# Exploring substitutions in a nanobody against a Symbiodinium dioxygenase

The target is an Fe2OG dioxygenase domain-containing protein from Symbiodinium.

Target sequence: MPAFQAHLPFVQPLLDAMVRPECNCFFLTFLGARPDGQRYHTDNYFENFCGGSRASDLVTVAYLEADEAMVGGELVVLKVSASEVGPIRHGCEAPEQVLQVVRPSPGMVVDFDGQLLHGVRAFQGPTQRVSAVLEQCRLQHQIARKTPRFSVFCQRSNEELILA

Starting nanobody, numbered sequentially along the chain: QVQLQESGGGLVQPGGSLRLSCIASGRTFSTYYMGWFRQVPGKERTFVSGITGSGVFTYYVNSVKGRFTISRDRAKNTVYLQMNSLKPEDTAVYYCAATDLLTLKYYWGQGTQVTVSS

In silico complex, binder last:
Amino acid sequence: MPAFQAHLPFVQPLLDAMVRPECNCFFLTFLGARPDGQRYHTDNYFENFCGGSRASDLVTVAYLEADEAMVGGELVVLKVSASEVGPIRHGCEAPEQVLQVVRPSPGMVVDFDGQLLHGVRAFQGPTQRVSAVLEQCRLQHQIARKTPRFSVFCQRSNEELILA
Amino acid sequence: QVQLQESGGGLVQPGGSLRLSCIASGRTFSTYYMGWFRQVPGKERTFVSGITGSGVFTYYVNSVKGRFTISRDRAKNTVYLQMNSLKPEDTAVYYCAATDLLTLKYYWGQGTQVTVSS
Repeated sequence: MPAFQAHLPFVQPLLDAMVRPECNCFFLTFLGARPDGQRYHTDNYFENFCGGSRASDLVTVAYLEADEAMVGGELVVLKVSASEVGPIRHGCEAPEQVLQVVRPSPGMVVDFDGQLLHGVRAFQGPTQRVSAVLEQCRLQHQIARKTPRFSVFCQRSNEELILA
Repeated sequence: QVQLQESGGGLVQPGGSLRLSCIASGRTFSTYYMGWFRQVPGKERTFVSGITGSGVFTYYVNSVKGRFTISRDRAKNTVYLQMNSLKPEDTAVYYCAATDLLTLKYYWGQGTQVTVSS
């Protein structure tokens, strides 16, 4: 079981920097660079515990590694929620719909409302990018009691580690 | 094949200083989260300090904050732990660790002994 002990100390500084005290359940994902980017969506891990649709209350992104010479790959957060509009493609959003465009830089930490649509623009060529994405929720007490307080997902291993 | 090799341990008086080094070989670890753990015989290995691939995020267990400084030289694939104001309770075998956070695979060194005693 040494792997579990090693995971906790390495993730703790990220949790200390990202966790908000008004939230009580947390899902941490480590993501590498994706050349195709990511379509506009919301992060909905906690709907697994809520018996229905449930976007996260807050999403926090920490860029652990980012190639500053990368072209593309921006995080884009829209002013609209998934319930207000149908699917939107990158480049088809109206300018007034854009809330935030983030060009990744090492050490950058960004918070945004988890109810809002967000995506990642495509980029070209190989790059070194690693981000930590924390979905945060304030679940009702009865749901929170049956929900793991901390869960960690590794994209390439396709494994979920429950940290309790 | 991936290998981590620690060096720089030894015997030192309380209040003294040591600098540990961990050299990675077999592949580039420039994006790996790296750090130091320590172990006293009969007890489980515990976290001391960690640093991200870029060097921007660092973390320390509370008992070493202000006394220990982690750093890295990405060109040399080396991580350092500067240990100042050493105390007898810092006596342990110190292990270097590296992890690719995308796979959560860990690599461990063989350890280097640090002994703080008068």

All structures here are computed, so every effect on binding is a prediction, not a measurement.

## Serine 30 to histidine, threonine 103 to methionine, leucine 104 to threonine

Problem: Do these three nanobody substitutions strengthen, weaken or preserve binding?

Solution: They weaken it, by this estimate. Neither this candidate nor the starting design settles reliably on the target, so contacts cannot explain why. The starting design stays.

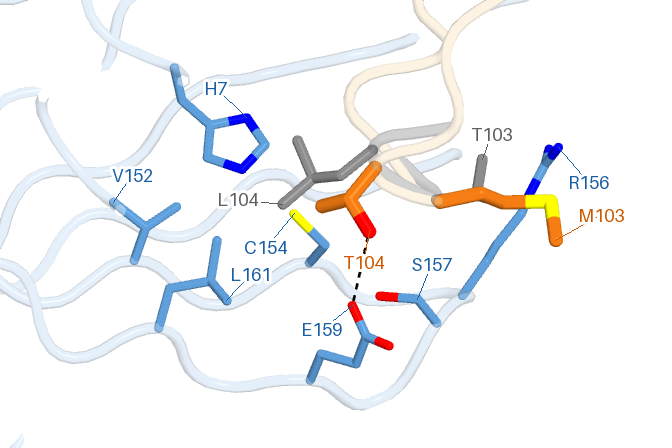
Leucine 104 to threonine and threonine 103 to methionine near target Val152, Cys154 and Arg156, with old side chains gray, new ones orange and target residues blue. In every panel, a dashed line is a polar contact in that particular model; only those that persist from model to model count as bonds in the text.

## Leucine 102 to valine

Problem: Would valine at this CDR3 position be preferred over the starting leucine?

Solution: No, the starting design is predicted to bind better. Again, neither placement is certain enough to interpret.

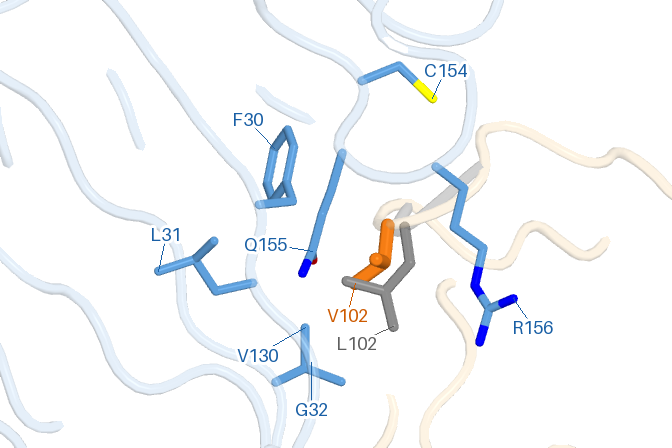
Leucine 102 to valine near target Phe30, Leu31 and Arg156.

## Tyrosine 106 to serine

Problem: Is binding gained or reduced with serine at this CDR3 position?

Solution: Gained, in the model. The nanobody now takes a definite position, with Ser106 hydrogen bonding to target His7. The bulky tyrosine may have hindered a close approach. This candidate becomes the best design so far.

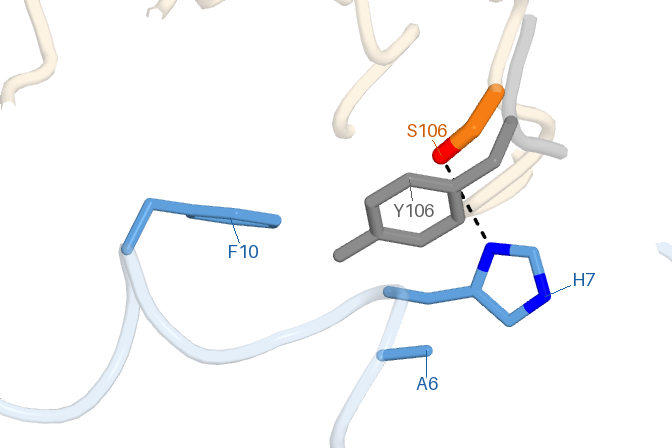
Tyrosine 106 to serine near target Ala6, His7 and Phe10.

## Serine 30 to phenylalanine, tyrosine 33 to isoleucine, valine 56 to alanine

Problem: Are these CDR1 and CDR2 substitutions a help, a hindrance or neither?

Solution: A predicted help, and all three are kept. Where Ser30 only grazes target Glu65, the new phenylalanine lies against Glu65, Gln128, Arg129 and Val130. Ile33 retains tyrosine's contact with target Phe10, while Ala56 keeps target Pro106 but loses Gly107. Contacts also shift elsewhere, and no single substitution can take the credit.

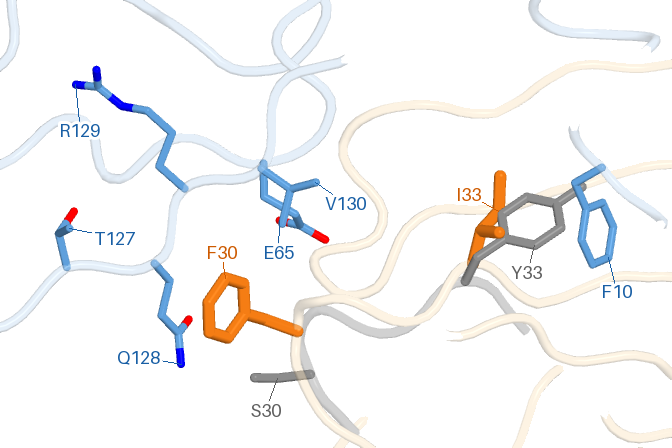
Serine 30 to phenylalanine and tyrosine 33 to isoleucine near target Phe10, Glu65, Gln128 and Val130.

## Tyrosine 59 to proline, threonine 99 to isoleucine, leucine 101 to methionine

Problem: Do these CDR2 and CDR3 substitutions improve or worsen binding?

Solution: Neither; the prediction looks neutral, and none is kept. Ile99 and Met101 both pack against target Phe10, and Met101 trades target Phe30 for Leu64. Pro59 loses tyrosine's contact with target Leu14 and its hydrogen bond to the Phe10 backbone. Gains and losses may cancel.

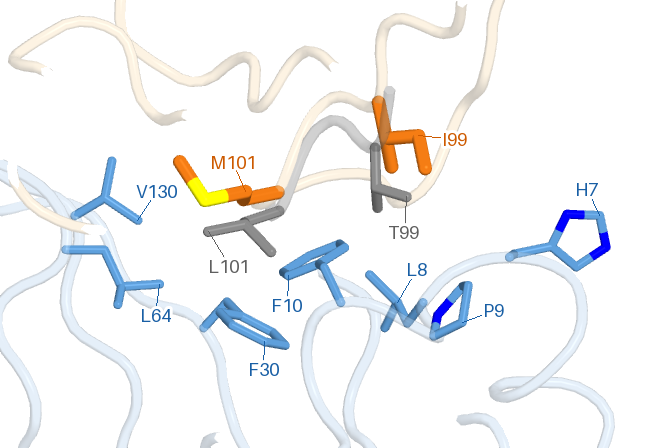
Leucine 101 to methionine and threonine 99 to isoleucine near target Phe10, Phe30, Leu64 and Val130.

## Methionine 34 to valine

Problem: Is binding up, down or flat with valine at this CDR1 position?

Solution: Flat, as computed. Either side chain only brushes target Phe10, so little seems to be at stake. Met34 stays.

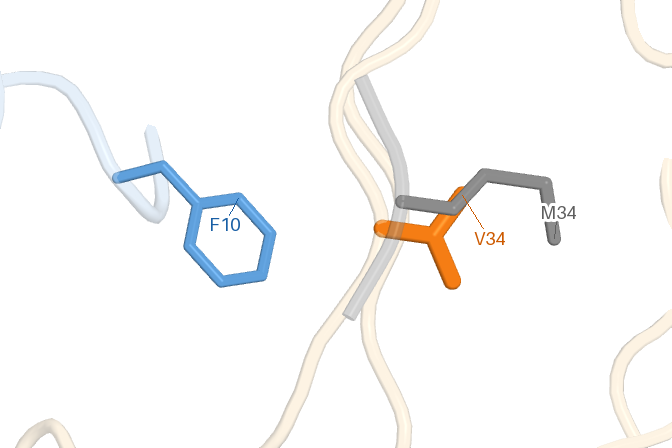
Methionine 34 to valine near target Phe10.

## Glycine 53 to serine, alanine 98 to serine, leucine 104 to asparagine

Problem: Do these polar substitutions strengthen, weaken or preserve binding?

Solution: They weaken it, by this estimate, and are dropped. Ser53 loses the hydrogen bond from glycine's backbone to target Glu65. Asn104 reaches target Arg156 but gives up Phe30 and Val152, hydrophobic partners that probably suit leucine better. Position 98 hardly meets the target either way. Either loss could contribute.

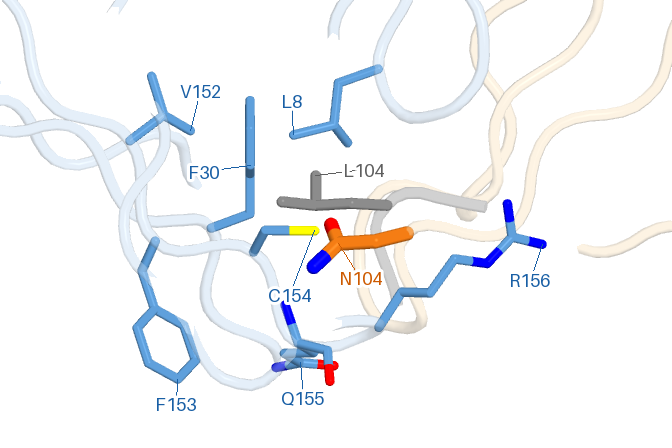
Leucine 104 to asparagine near target Leu8, Phe30, Val152 and Arg156.

## Phenylalanine 30 to serine

Problem: Would a candidate with Ser30 restored be preferred over the best design so far?

Solution: No; neither is predicted to bind better. Serine replaces the ring's broad packing with a hydrogen bond to target Gln128. Phenylalanine stays, but the earlier gain probably owes more to Ile33, Ala56 or both.

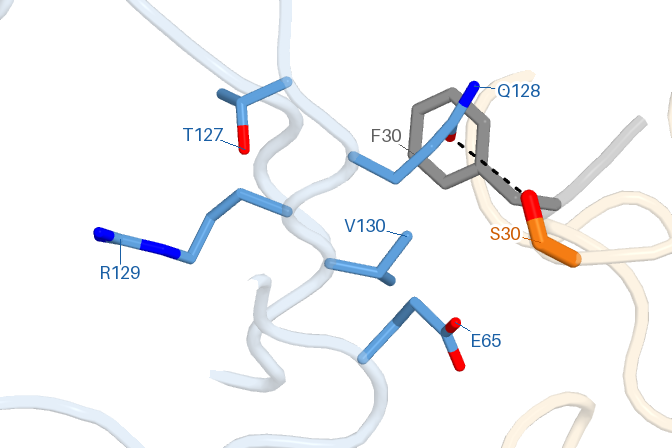
Phenylalanine 30 to serine near target Glu65, Gln128, Arg129 and Val130.

## Serine 106 to aspartate

Problem: Is binding gained or reduced with aspartate here?

Solution: Neither; modelled binding is about unchanged, and Ser106 stays. Aspartate loses serine's hydrogen bond to the target His7 backbone and its packing against Pro9. This suggests that serine's advantage over tyrosine comes more from its small size than from those contacts.

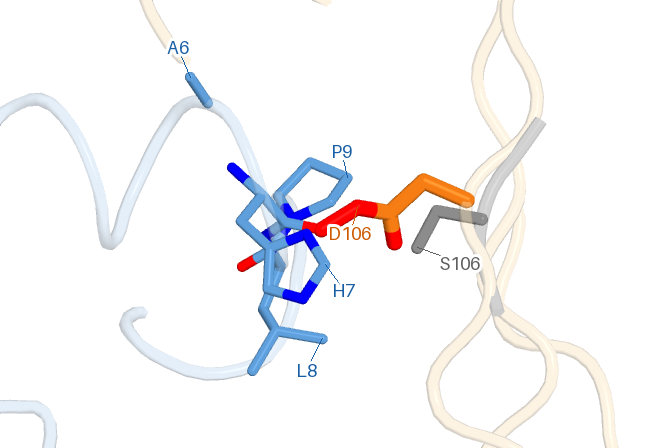
Serine 106 to aspartate near target Ala6, His7 and Pro9.

## Glycine 35 to arginine

Problem: Is arginine at this CDR1 position a help, a hindrance or neither?

Solution: A large predicted hindrance, so Gly35 stays. Glycine sits just within reach of target Phe10, and with arginine the nanobody no longer docks reliably. There is probably no room for a long, charged side chain beside this hydrophobic patch.

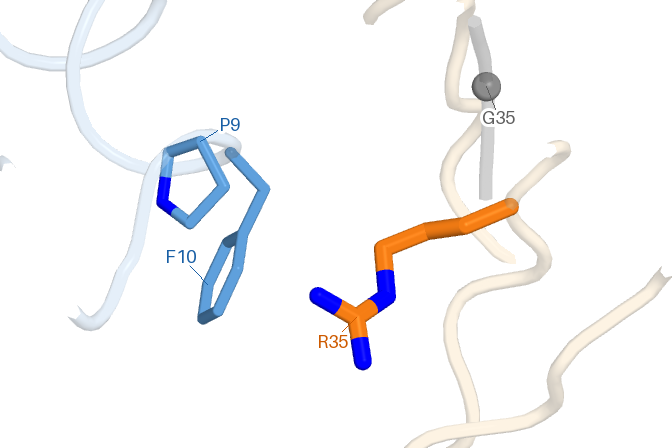
Glycine 35 to arginine near target Pro9 and Phe10.

## Serine 54 to glycine

Problem: Does removing this CDR2 side chain improve or worsen binding?

Solution: Neither; it looks neutral in the model. The side-chain hydrogen bond to target Glu65 disappears, but the one from the nanobody's backbone survives and may suffice here. Ser54 stays.

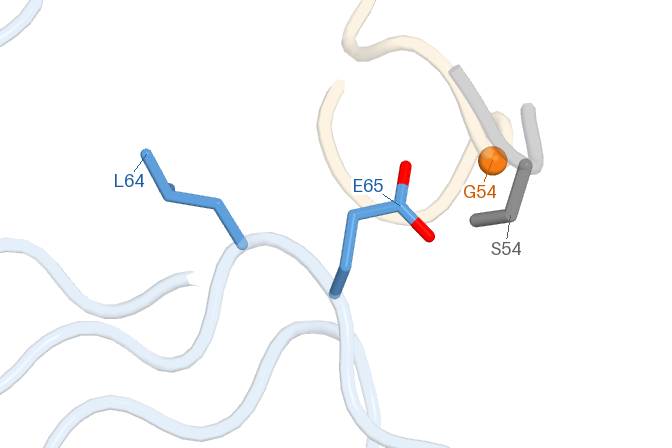
Serine 54 to glycine near target Leu64 and Glu65.

## Threonine 99 to leucine

Problem: Is binding up, down or flat with leucine at this CDR3 position?

Solution: Far up, by prediction. Threonine only skims target Pro9 and Phe10, whereas leucine packs against Leu8 and Pro9. The longer, nonpolar side chain plausibly fills a gap beside this hydrophobic loop. The earlier isoleucine meets Phe10 instead, so shape may matter, though its accompanying substitutions blur the comparison. This candidate becomes the best design so far.

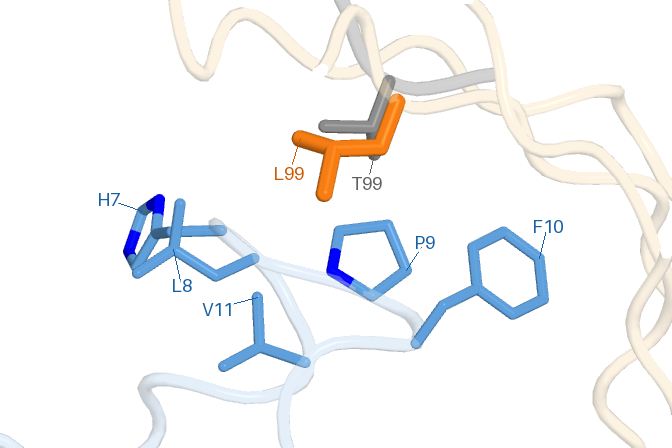
Threonine 99 to leucine near target Leu8, Pro9 and Phe10.

## Alanine 56 to glycine

Problem: Does glycine at this CDR2 position strengthen, weaken or preserve binding?

Solution: It weakens binding, by this estimate. Without alanine's methyl group, packing against target Pro106 fades. Ser54 also loses its hydrogen bond to the target Leu64 backbone, and Phe57 loses target Val109, perhaps because the loop loosens. A new bond from Tyr59 to the target Phe10 backbone apparently cannot compensate. Ala56 stays.

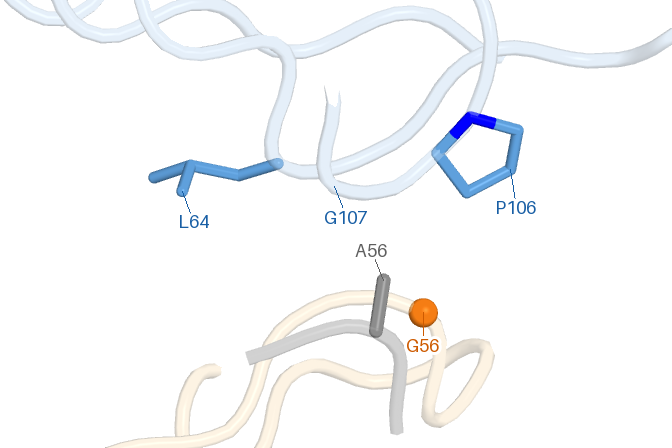
Alanine 56 to glycine near target Leu64, Pro106 and Gly107.

## Serine 106 to tyrosine

Problem: With Leu99 in place, would the original tyrosine be preferred?

Solution: No, the best design so far is predicted to bind better and is retained. Tyrosine reaches target Phe10 but loses the His7 backbone bond and the Pro9 contact. Nanobody Ala97 and Leu99 also lose Pro9, suggesting that the ring displaces its neighbours from this loop.

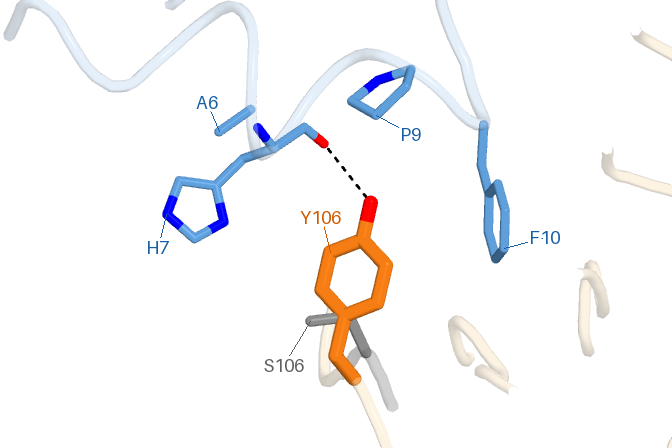
Serine 106 to tyrosine near target His7, Pro9 and Phe10.

## Serine 54 to glycine, alongside Leu99

Problem: Is binding gained or reduced with Gly54 in this setting?

Solution: Reduced, as computed, so Ser54 stays. Serine now hydrogen bonds to the target Leu64 backbone, and glycine loses that link while keeping its own backbone bond to Glu65. The change of partner may explain why a previously neutral substitution now carries a cost.

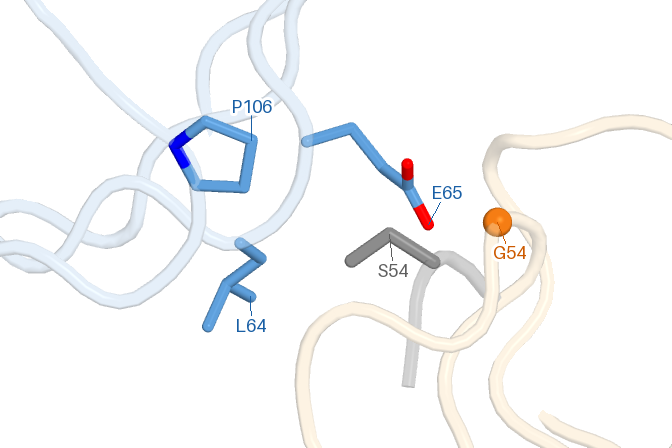
Serine 54 to glycine near target Leu64, Glu65 and Pro106.

## The resulting design and what the predictions favor

The best design overall carries Phe30, Ile33, Ala56, Leu99 and Ser106. It is predicted to bind far better than the starting design, with moderate confidence in the modelled interface.

Final sequence: QVQLQESGGGLVQPGGSLRLSCIASGRTFFTYIMGWFRQVPGKERTFVSGITGSGAFTYYVNSVKGRFTISRDRAKNTVYLQMNSLKPEDTAVYYCAALDLLTLKSYWGQGTQVTVSS

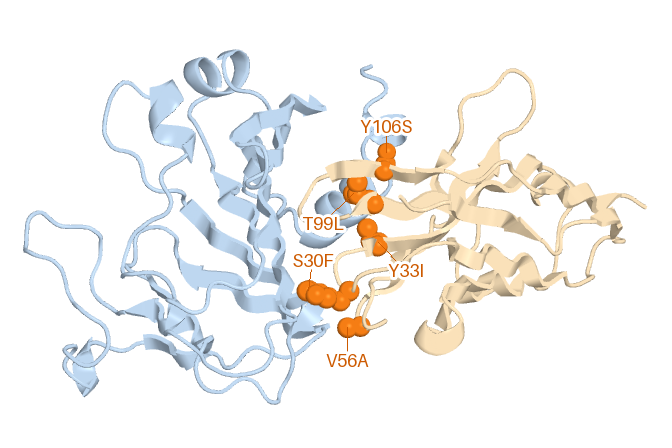
The whole final complex, with the target pale blue, the nanobody pale orange and side chains that differ from the start as orange spheres.

The predictions favor hydrophobic cover for the target's Leu8, Pro9 and Phe10 loop. Nanobody Leu99 has the clearest support, joined at this loop by Ile33, Ala97 and framework residues Phe37, Phe47 and Trp108. Nanobody leucines 101, 102 and 104 surround target Phe30, although their individual contributions are less certain.

In CDR2, the models favor Gly53 and Ser54 for hydrogen bonding around target Leu64 and Glu65, and a small nonpolar side chain at 56 against target Pro106. Nanobody position 106 does best with a small residue, while position 30 accepts phenylalanine or serine. The choices to avoid are arginine at 35, tyrosine at 106 and, with Leu99 present, glycine at 54 or 56.